# Fitting a nanobody to a mixed polar and aromatic site on a histidine kinase

This site posed an awkward chemical problem: aromatic and aliphatic side chains lay among loops rich in aspartate and asparagine. A binder had to cover greasy surface without burying polar groups that then lacked partners. The target was a histidine kinase from an unclassified Pseudoalteromonas, possibly just one domain of it, and the binder was a 117-residue nanobody.

Target sequence: MKKIIFYSTFLGSCLNTVNATDLSTPEHLVTTNVGITSNYLWRGITQTDKKLGVSAGADYNHQSGFYAGTWLSNVDFNDDTDLELDMYSGYSTQIKGADVDFGYIYYGYQGGKDNHFSEAYIKVSFDGLNLGISTLVDSQWEDNFSELTYFEGNYTFELPKNLSFGLHAGFYDLNDARNYRDFGIALSHISGLSLMVTTLDGNQALEDELISISYNRSFDL

Starting nanobody: QVQLVESGGGLVQPGGSLRLSCAASRSISRILESGWYRQAPGKERESVASHTYSSRIEYADSVKGRFTISRDNAKNTVYLQMNSLKPEDTAVYYCTTLLFFDPKLSWGQGTQVTVSS

Predicted structure:
């Protein structure tokens, strides 16, 4: 069976990317990752006020397709929130040549109040295409639960010299005039170096054009 | 719901200064936009100053150079520093806040500013 390596280019704090070049599949696989970025972008929005972000994570993958993991990073929302801690779990399987991943993620924050929320998601990968839907399940900021849903599509082209080129489009349905779309392009190298440029449209308070240079490494344990 | 409470209004002579404060009833995060509006008697409510998540700051032309909006994240408070006050600045001043995940714009009850000799 192939080893799946997950890279984070467009998907935010806790990401699975399909990389199926290794045919060895142990019953239990633990991986860790570390990263540094000039600008932590989540769904087209800076999470560090366009400043340095440092991240670390750990992932457990079982041969059956079950996974669980955690990820952390500094954040800056122009308030007293300073740390993000994510916890997630789910199941990944293959259906007619497509990888299907469905799971649950908890976004936790230190500092600030009423920042914590959880989403359920489904993601489908086929060749270079990755499609995803993530929807709000639980939050701490309101008595009335609101269904907020993010839709995304990513496409990755392999290039010579261990480079890849990525395209991203997203739509955040926030149920009113706050709705927005985000778009991005990325150039990545197998070493873990990447450059990303994004734009956001449809929400005047969030509209921006952003750049991010990142370096990420993953390690099998 | 977030409750906003303005303070710092009062009576002041032309050329004087006031600092308005807007405190939230609880700690808030992910502020999409904060703003100050004012309404003089018999006039429509008008925007005075705003501060967005992407760090854009805008002022009405009538107050530019005299008023400064700022935020103290540790105190969860938004300020409006008003210098060189004129009689035409007389109004009730309201603060507003819009959060990323909450669709409802929150308003304070307002604080009266009166500029007269």
């Amino acid at each position: 069976m192939k080893k799946i390596i997950f890279y984070s280019t467009f998907l935010g704090s806790c990401l699975n990317t399909v990389n199926a070049t290794d045919l060895s599949t142990p019953e239990h696989l633990v991986t860790t990752n570390v990263g540094i970025t000039s600008n932590y972008l989540w769904r087209g929005i800076t999470q560090t006020d366009k400043k340095l972000g440092v991240s670390a994570g750990a992932d457990y993958n079982h041969q059956s397709g079950f996974y669980a993991g955690t990820w952390l990073s500094n954040v800056d929302f122009n308030d007293d929130t300073d740390l993000e801690l994510d916890m997630y779990s789910g199941y990944s399987t293959q259906i007619k040549g497509a990888d299907v991943d469905f799971g649950y993620i908890y976004y936790g924050y230190q500092g600030g109040k009423d920042n914590h929320f959880s989403e359920a998601y489904i993601k489908v990968s086929f060749d270079g295409l990755n499609l995803g839907i993530s929807t709000l399940v639980d939050s701490q900021w309101e008595d009335n639960f609101s269904e907020l849903t993010y839709f995304e599509g990513n496409y990755t082209f392999e290039l010579p010299k261990n480079l890849s080129f990525g395209l991203h489009a997203g739509f955040y349905d926030l149920n009113d005039a706050r709705n927005y779309r985000d778009f991005g392009i990325a150039l990545s190298h197998i070493s873990g170096l990447s450059l990303m440029v994004t734009t956001l449209d449809g929400n005047q308070a969030l509209e921006d054009e952003l750049i991010s240079i990142s370096y990420n490494r993953s390690f099998d344990l | 719901q977030v409750q906003l409470v303005e303070s710092g209004g009062g009576l002041v002579q032309p050329g004087g200064s006031l600092r308005l404060s807007c405190a939230a009833s609880r700690s808030i995060s992910r502020i999409l936009e904060s703003g100050w509006y004012r309404q003089a008697p018999g006039k429509e409510r008008e925007s005075v100053a705003s501060h967005t998540y992407s760090s854009r700051i805008e002022y009405a032309d009538s107050v530019k150079g005299r008023f400064t909006i700022s935020r103290d994240n540790a105190k969860n408070t938004v300020y409006l520093q008003m210098n060189s006050l004129k009689p035409e600045d007389t109004a009730v001043y309201y603060c507003t806040t819009l959060l990323f995940f909450d669709p409802k714009l929150s308003w304070g009850q307002g604080t009266q500013v009166t500029v007269s000799s």

All structures and binding effects here were model predictions, and experiments might show something different. Residues are numbered sequentially along each chain, not by an antibody scheme.

## Trial 1: Leucine in place of Phe101

The binder's Phe101, in CDR3, lay against the target's Phe117, Trp141 and Leu148. With leucine there, predicted affinity was lower, and the starting design stayed ahead. The variant had no reliable pose, so its contacts were unknown. Leucine is hydrophobic too, but probably could not match a flat ring's fit against aromatic neighbours.

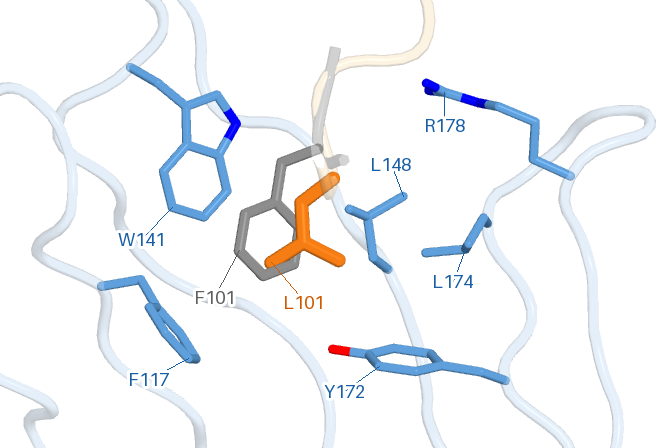
Leucine (orange) in place of the binder's Phe101 (gray), with target residues in blue, including Phe117, Trp141 and Leu148. The close-ups each come from a single predicted structure, whose polar contacts are dashed; the text counts only contacts that most of the models share.

## Trial 2: Tyrosine in place of Leu32

In CDR1, Leu32 rested on the target's Arg178, Ala205 and Leu206. Tyrosine was predicted to destabilize the complex and was not kept. The variant could not be placed with confidence, but a long, rigid ring with a hydroxyl may have been too much for a space that suited leucine.

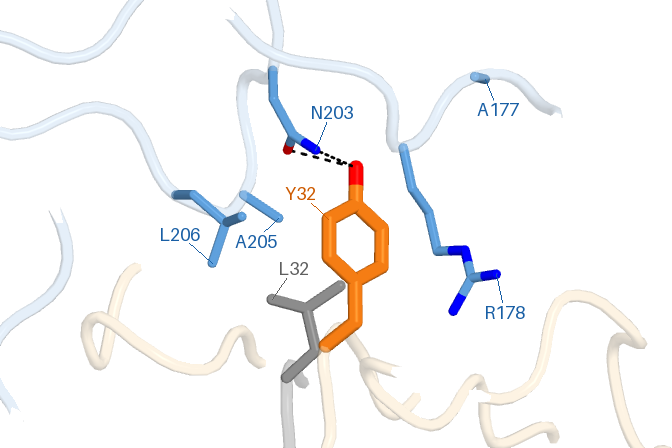
Tyrosine in place of Leu32, near the target's Arg178, Ala205 and Leu206.

## Trial 3: Glutamine in place of Phe100

The ring of CDR3's Phe100 sat among the target's Ile45, Tyr172, Leu174, Tyr180 and Leu206, while its backbone hydrogen-bonded to Arg178. The glutamine variant ranked lower and was dropped. Its binding geometry was uncertain. An amide in such greasy surroundings would likely lose both the ring's packing and its own hydration.

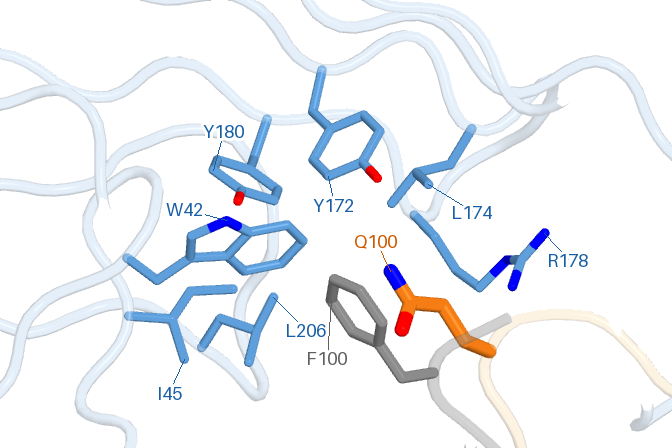
Glutamine in place of Phe100, with the variant laid onto the earlier design's pose, near the target's Ile45, Tyr172, Leu174, Tyr180 and Leu206.

## Trial 4: Serine in place of Pro103

Pro103, also in CDR3, leaned on the target's Arg178. Serine raised predicted affinity, and this became the best design so far.

The new side chain only grazed the target's Asp176 and Arg178, and the binder's Asn73 lost its hydrogen bond to the backbone of the target's Asn78. These contacts did not explain the gain. Releasing proline's backbone constraint may have let the loop settle better.

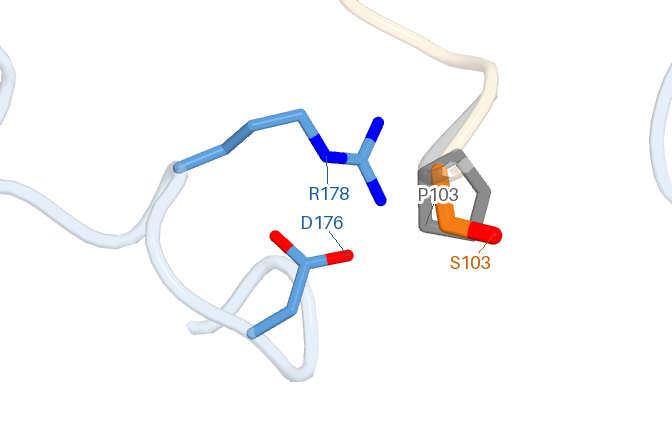
Serine in place of Pro103, beside the target's Asp176 and Arg178.

## Trial 5: Leucine in place of Phe101, alongside Ser103

In the design now carrying Ser103, the binder's Phe101 still contacted the target's Phe117, Trp141 and Leu148. This time leucine ranked far lower, so phenylalanine stayed. Again no trustworthy pose emerged. A loss in both backgrounds suggested that this patch needed the size or shape of the ring.

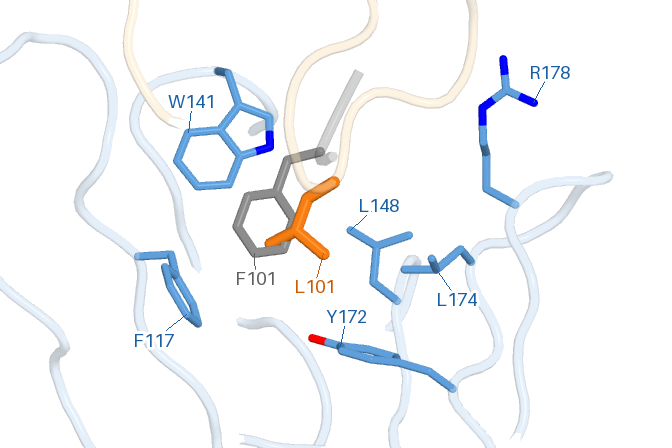
Leucine in place of Phe101 in the Ser103 design, near the target's Phe117, Trp141 and Leu148.

## Trial 6: Glycine in place of Ser54

Ser54 in CDR2 shared a backbone-to-backbone hydrogen bond with the target's Ala205. It also hydrogen-bonded to the backbones of Ala205 and Glu207 and touched Leu206 and Asp208. Glycine was predicted to destabilize the complex greatly and was discarded.

The variant's position on the target was unresolved. Losing the hydroxyl while loosening the backbone could plausibly have undone this polar attachment.

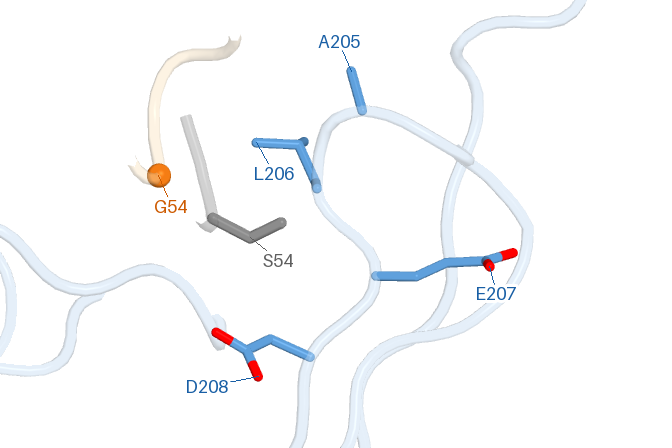
Glycine in place of Ser54, next to the target's Ala205, Leu206, Glu207 and Asp208.

## Trial 7: Tyrosine in place of Ser103

The binder's Ser103 made only glancing contact with the target's Asp176 and Arg178. Predicted affinity was far lower with tyrosine, and serine was retained. There was no dependable pose to inspect. Since proline had also ranked below serine, the position seemed to favor something small and unconstrained, and light contact need not have meant spare room.

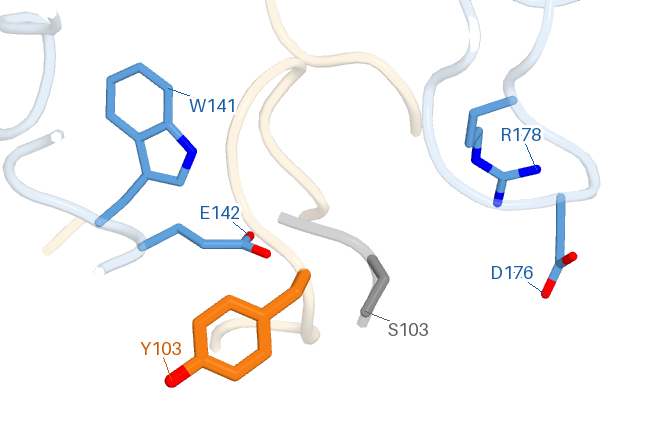
Tyrosine in place of Ser103, near the target's Trp141, Glu142, Asp176 and Arg178.

## Trial 8: Phenylalanine in place of Ser29

Ser29 in CDR1 hydrogen-bonded to the target's Asp79 and Asn115 and also packed against the latter. The phenylalanine variant ranked about level with the best design so far and was not adopted.

The ring reached the target's Phe77, Tyr109, Asn115 and Trp141, and the binder's Tyr53 gained a backbone hydrogen bond with the target's Ala205. These gains perhaps just offset the loss of serine's hydrogen bonds.

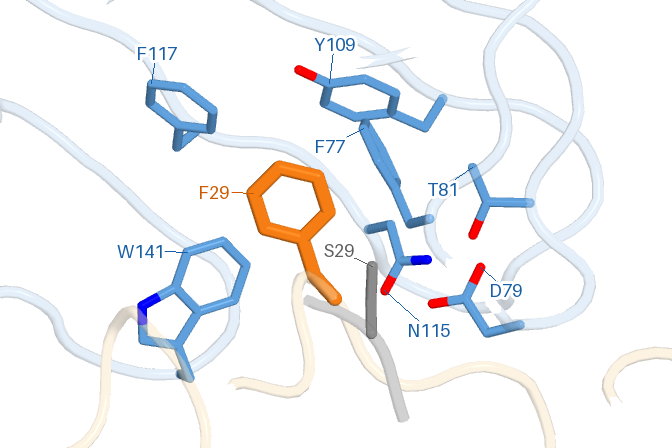
Phenylalanine in place of Ser29, among the target's Phe77, Asp79, Tyr109, Asn115 and Trp141.

## Trial 9: Isoleucine in place of Arg30

Next along CDR1, Arg30 packed against the target's Phe77, hydrogen-bonded to Tyr109 and bonded through its backbone to Asp79. Isoleucine was predicted to stabilize the complex and joined Ser103 in the best design so far.

Ile30 kept only the Phe77 contact, but its surroundings rearranged. New hydrogen bonds linked the binder's Arg26, Ile28 and Asn76 to the target's Asp114, Asp79 and Asp80, respectively. The binder's Ser29 lost hydrogen bonds to the target's Asp79 and Asn115, and Phe101 lost touch with the target's Leu148. A compact hydrophobe probably suited this aromatic neighbourhood better than a charge that was costly to bury.

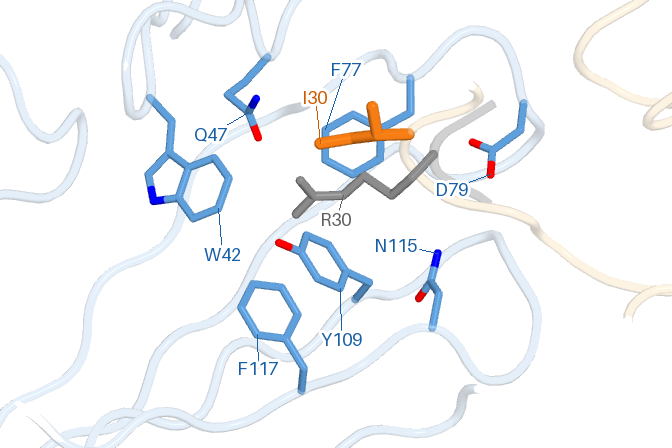
Isoleucine in place of Arg30, near the target's Trp42, Phe77, Asp79 and Tyr109.

## Trial 10: Phenylalanine in place of Ser29, alongside Ile30

With Ile30 beside it, the binder's Ser29 had only a backbone hydrogen bond to the target's Asp79 and packing against Asn115. Here phenylalanine gave higher predicted affinity and was carried forward.

The ring nestled among the target's Trp42, Phe77, Tyr109, Phe117 and Trp141, and its backbone hydrogen-bonded to Asn115. The binder's Phe101 regained the target's Leu148 and reached Leu136, while Asp102 gained a backbone hydrogen bond to the target's Arg178.

Only position 30 distinguished this variant from that of trial 8. Removing arginine may have opened the aromatic cluster to the ring, and serine now had less to lose.

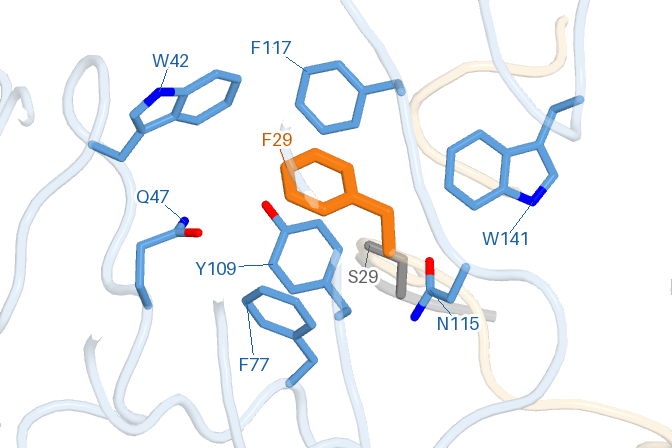
Phenylalanine in place of Ser29 in the Ile30 design, among the target's Trp42, Phe77, Tyr109, Phe117 and Trp141.

## Trial 11: Lysine in place of Arg26

The binder's Arg26 had begun in a salt bridge with the target's Asp114, but now merely brushed Lys113, Asp114 and Gln140. Lysine left the ranking essentially unchanged, so arginine remained.

Lys26 skimmed the same Asp114 and Gln140, and the binder's Tyr53 gained a backbone hydrogen bond to the target's Asn78. Exchanging positive residues at so loose a contact presumably mattered little.

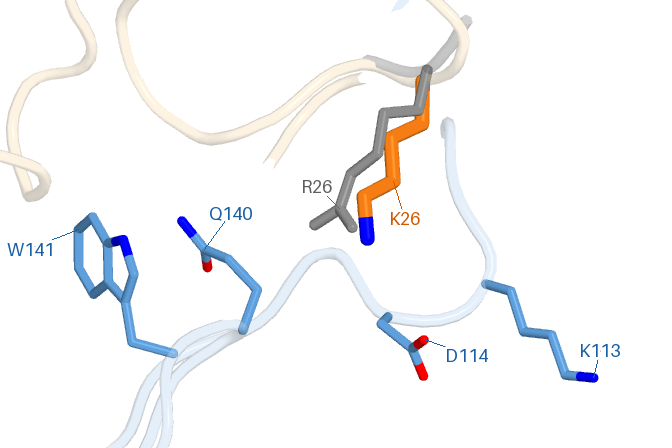
Lysine in place of Arg26, near the target's Lys113, Asp114 and Gln140.

## Trial 12: Proline in place of Leu105

Leu105 in CDR3 had no lasting contact with the target. Predicted affinity was about the same with proline, which was not kept. Proline also stayed clear of the target, and the loop apparently tolerated its rigidity here.

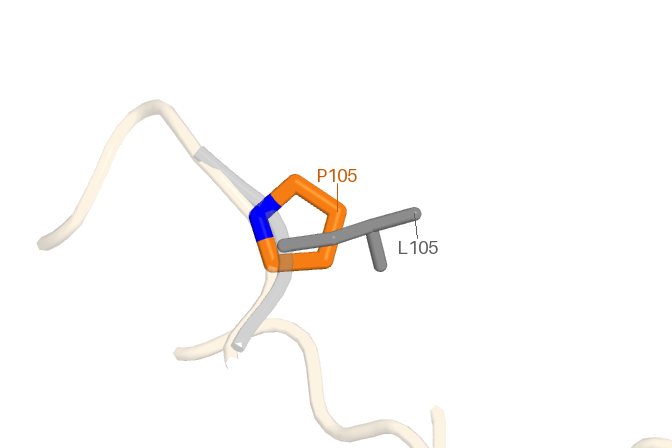
Proline in place of Leu105, with no target residue close enough to be drawn.

## Trial 13: Leucine in place of Ile30

The binder's Ile30 lay against the target's Phe77. Its isomer leucine ranked much the same, and isoleucine stayed.

Leu30 touched the target's Ile45 as well as Phe77. The binder's Leu99 picked up the target's Trp141, while Asn76 lost its packing and hydrogen bond with the target's Asp80. Hydrophobic character seemed to count for more than the exact branching.

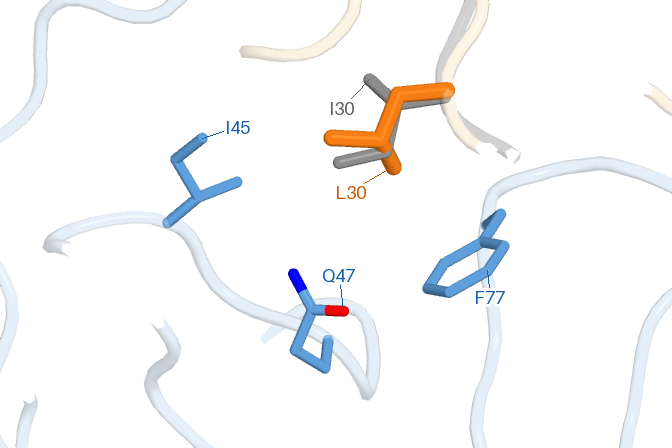
Leucine in place of Ile30, beside the target's Ile45, Gln47 and Phe77.

## Trial 14: Glycine in place of Arg56

Arg56 in CDR2 hydrogen-bonded to the backbone of the target's Gln204. Glycine made no appreciable difference to predicted affinity and was not adopted. It had no persistent target contact, so arginine's bond was probably worth little, as is common when a flexible side chain competes with water.

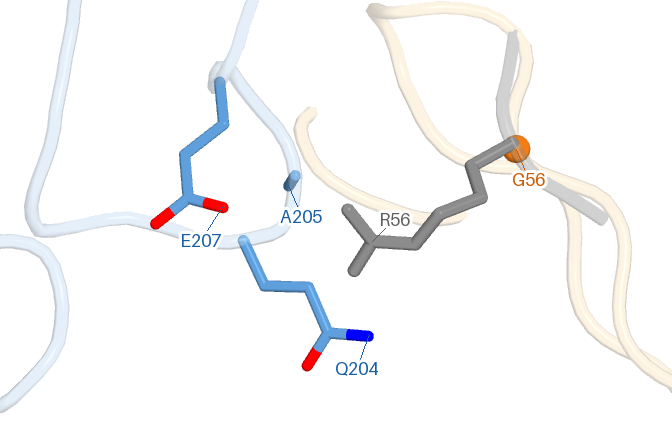
Glycine in place of Arg56, near the target's Gln204, Ala205 and Glu207.

## Trial 15: Threonine in place of Ser54

The binder's Ser54 held the backbone of the target's Ala205 through both main chain and side chain, and touched Leu206. Threonine ranked about equally, leaving serine in place.

Thr54 preserved those interactions and added packing on the target's Asp208. The binder's Tyr53 gained a backbone hydrogen bond to the target's Asn78, while Asn76 let go of the target's Asp80. Taken with the glycine result, this suggested that a small hydroxyl-bearing residue was what mattered.

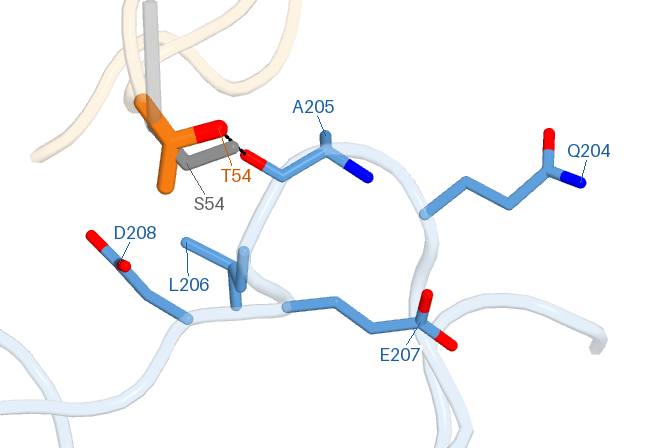
Threonine in place of Ser54, beside the target's Ala205, Leu206 and Asp208.

## The overall best design

The design from trial 10 finished on top, combining Phe29, Ile30 and Ser103. It ranked far higher than the starting nanobody, and its interface was predicted with confidence.

Final nanobody: QVQLVESGGGLVQPGGSLRLSCAASRSIFIILESGWYRQAPGKERESVASHTYSSRIEYADSVKGRFTISRDNAKNTVYLQMNSLKPEDTAVYYCTTLLFFDSKLSWGQGTQVTVSS

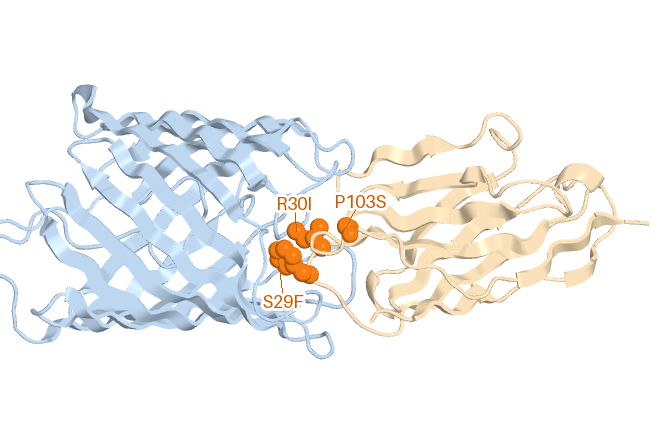
The whole final complex, with the target in pale blue, the binder in pale orange and the side chains that differ from the start as orange spheres.

## What this target wants from a binder

The predictions favored aromatic rings on the target's hydrophobic patches. The binder's Phe100 covered the patch around Ile45, Tyr172 and Tyr180, and Phe101 the one around Phe117 and Trp141. Phe29 filled the cluster around Trp42, Phe77 and Tyr109, but helped only once isoleucine had displaced the neighbouring Arg30. Leucine served about as well as isoleucine at that position.

Elsewhere on the binder, the predictions favored leucine at 32, serine or threonine at 54 to grip the target's Ala205 backbone, and a small serine at 103. Tyr53 and framework residues Arg71, Asn73 and Asn76 also met the target but were never varied. Positions 26, 56 and 105 tolerated the replacements tried.

The changes to avoid, by these predictions, were a polar amide at 100, an aliphatic stand-in for the ring at 101, glycine at 54, and bulky tyrosine at 32 or 103.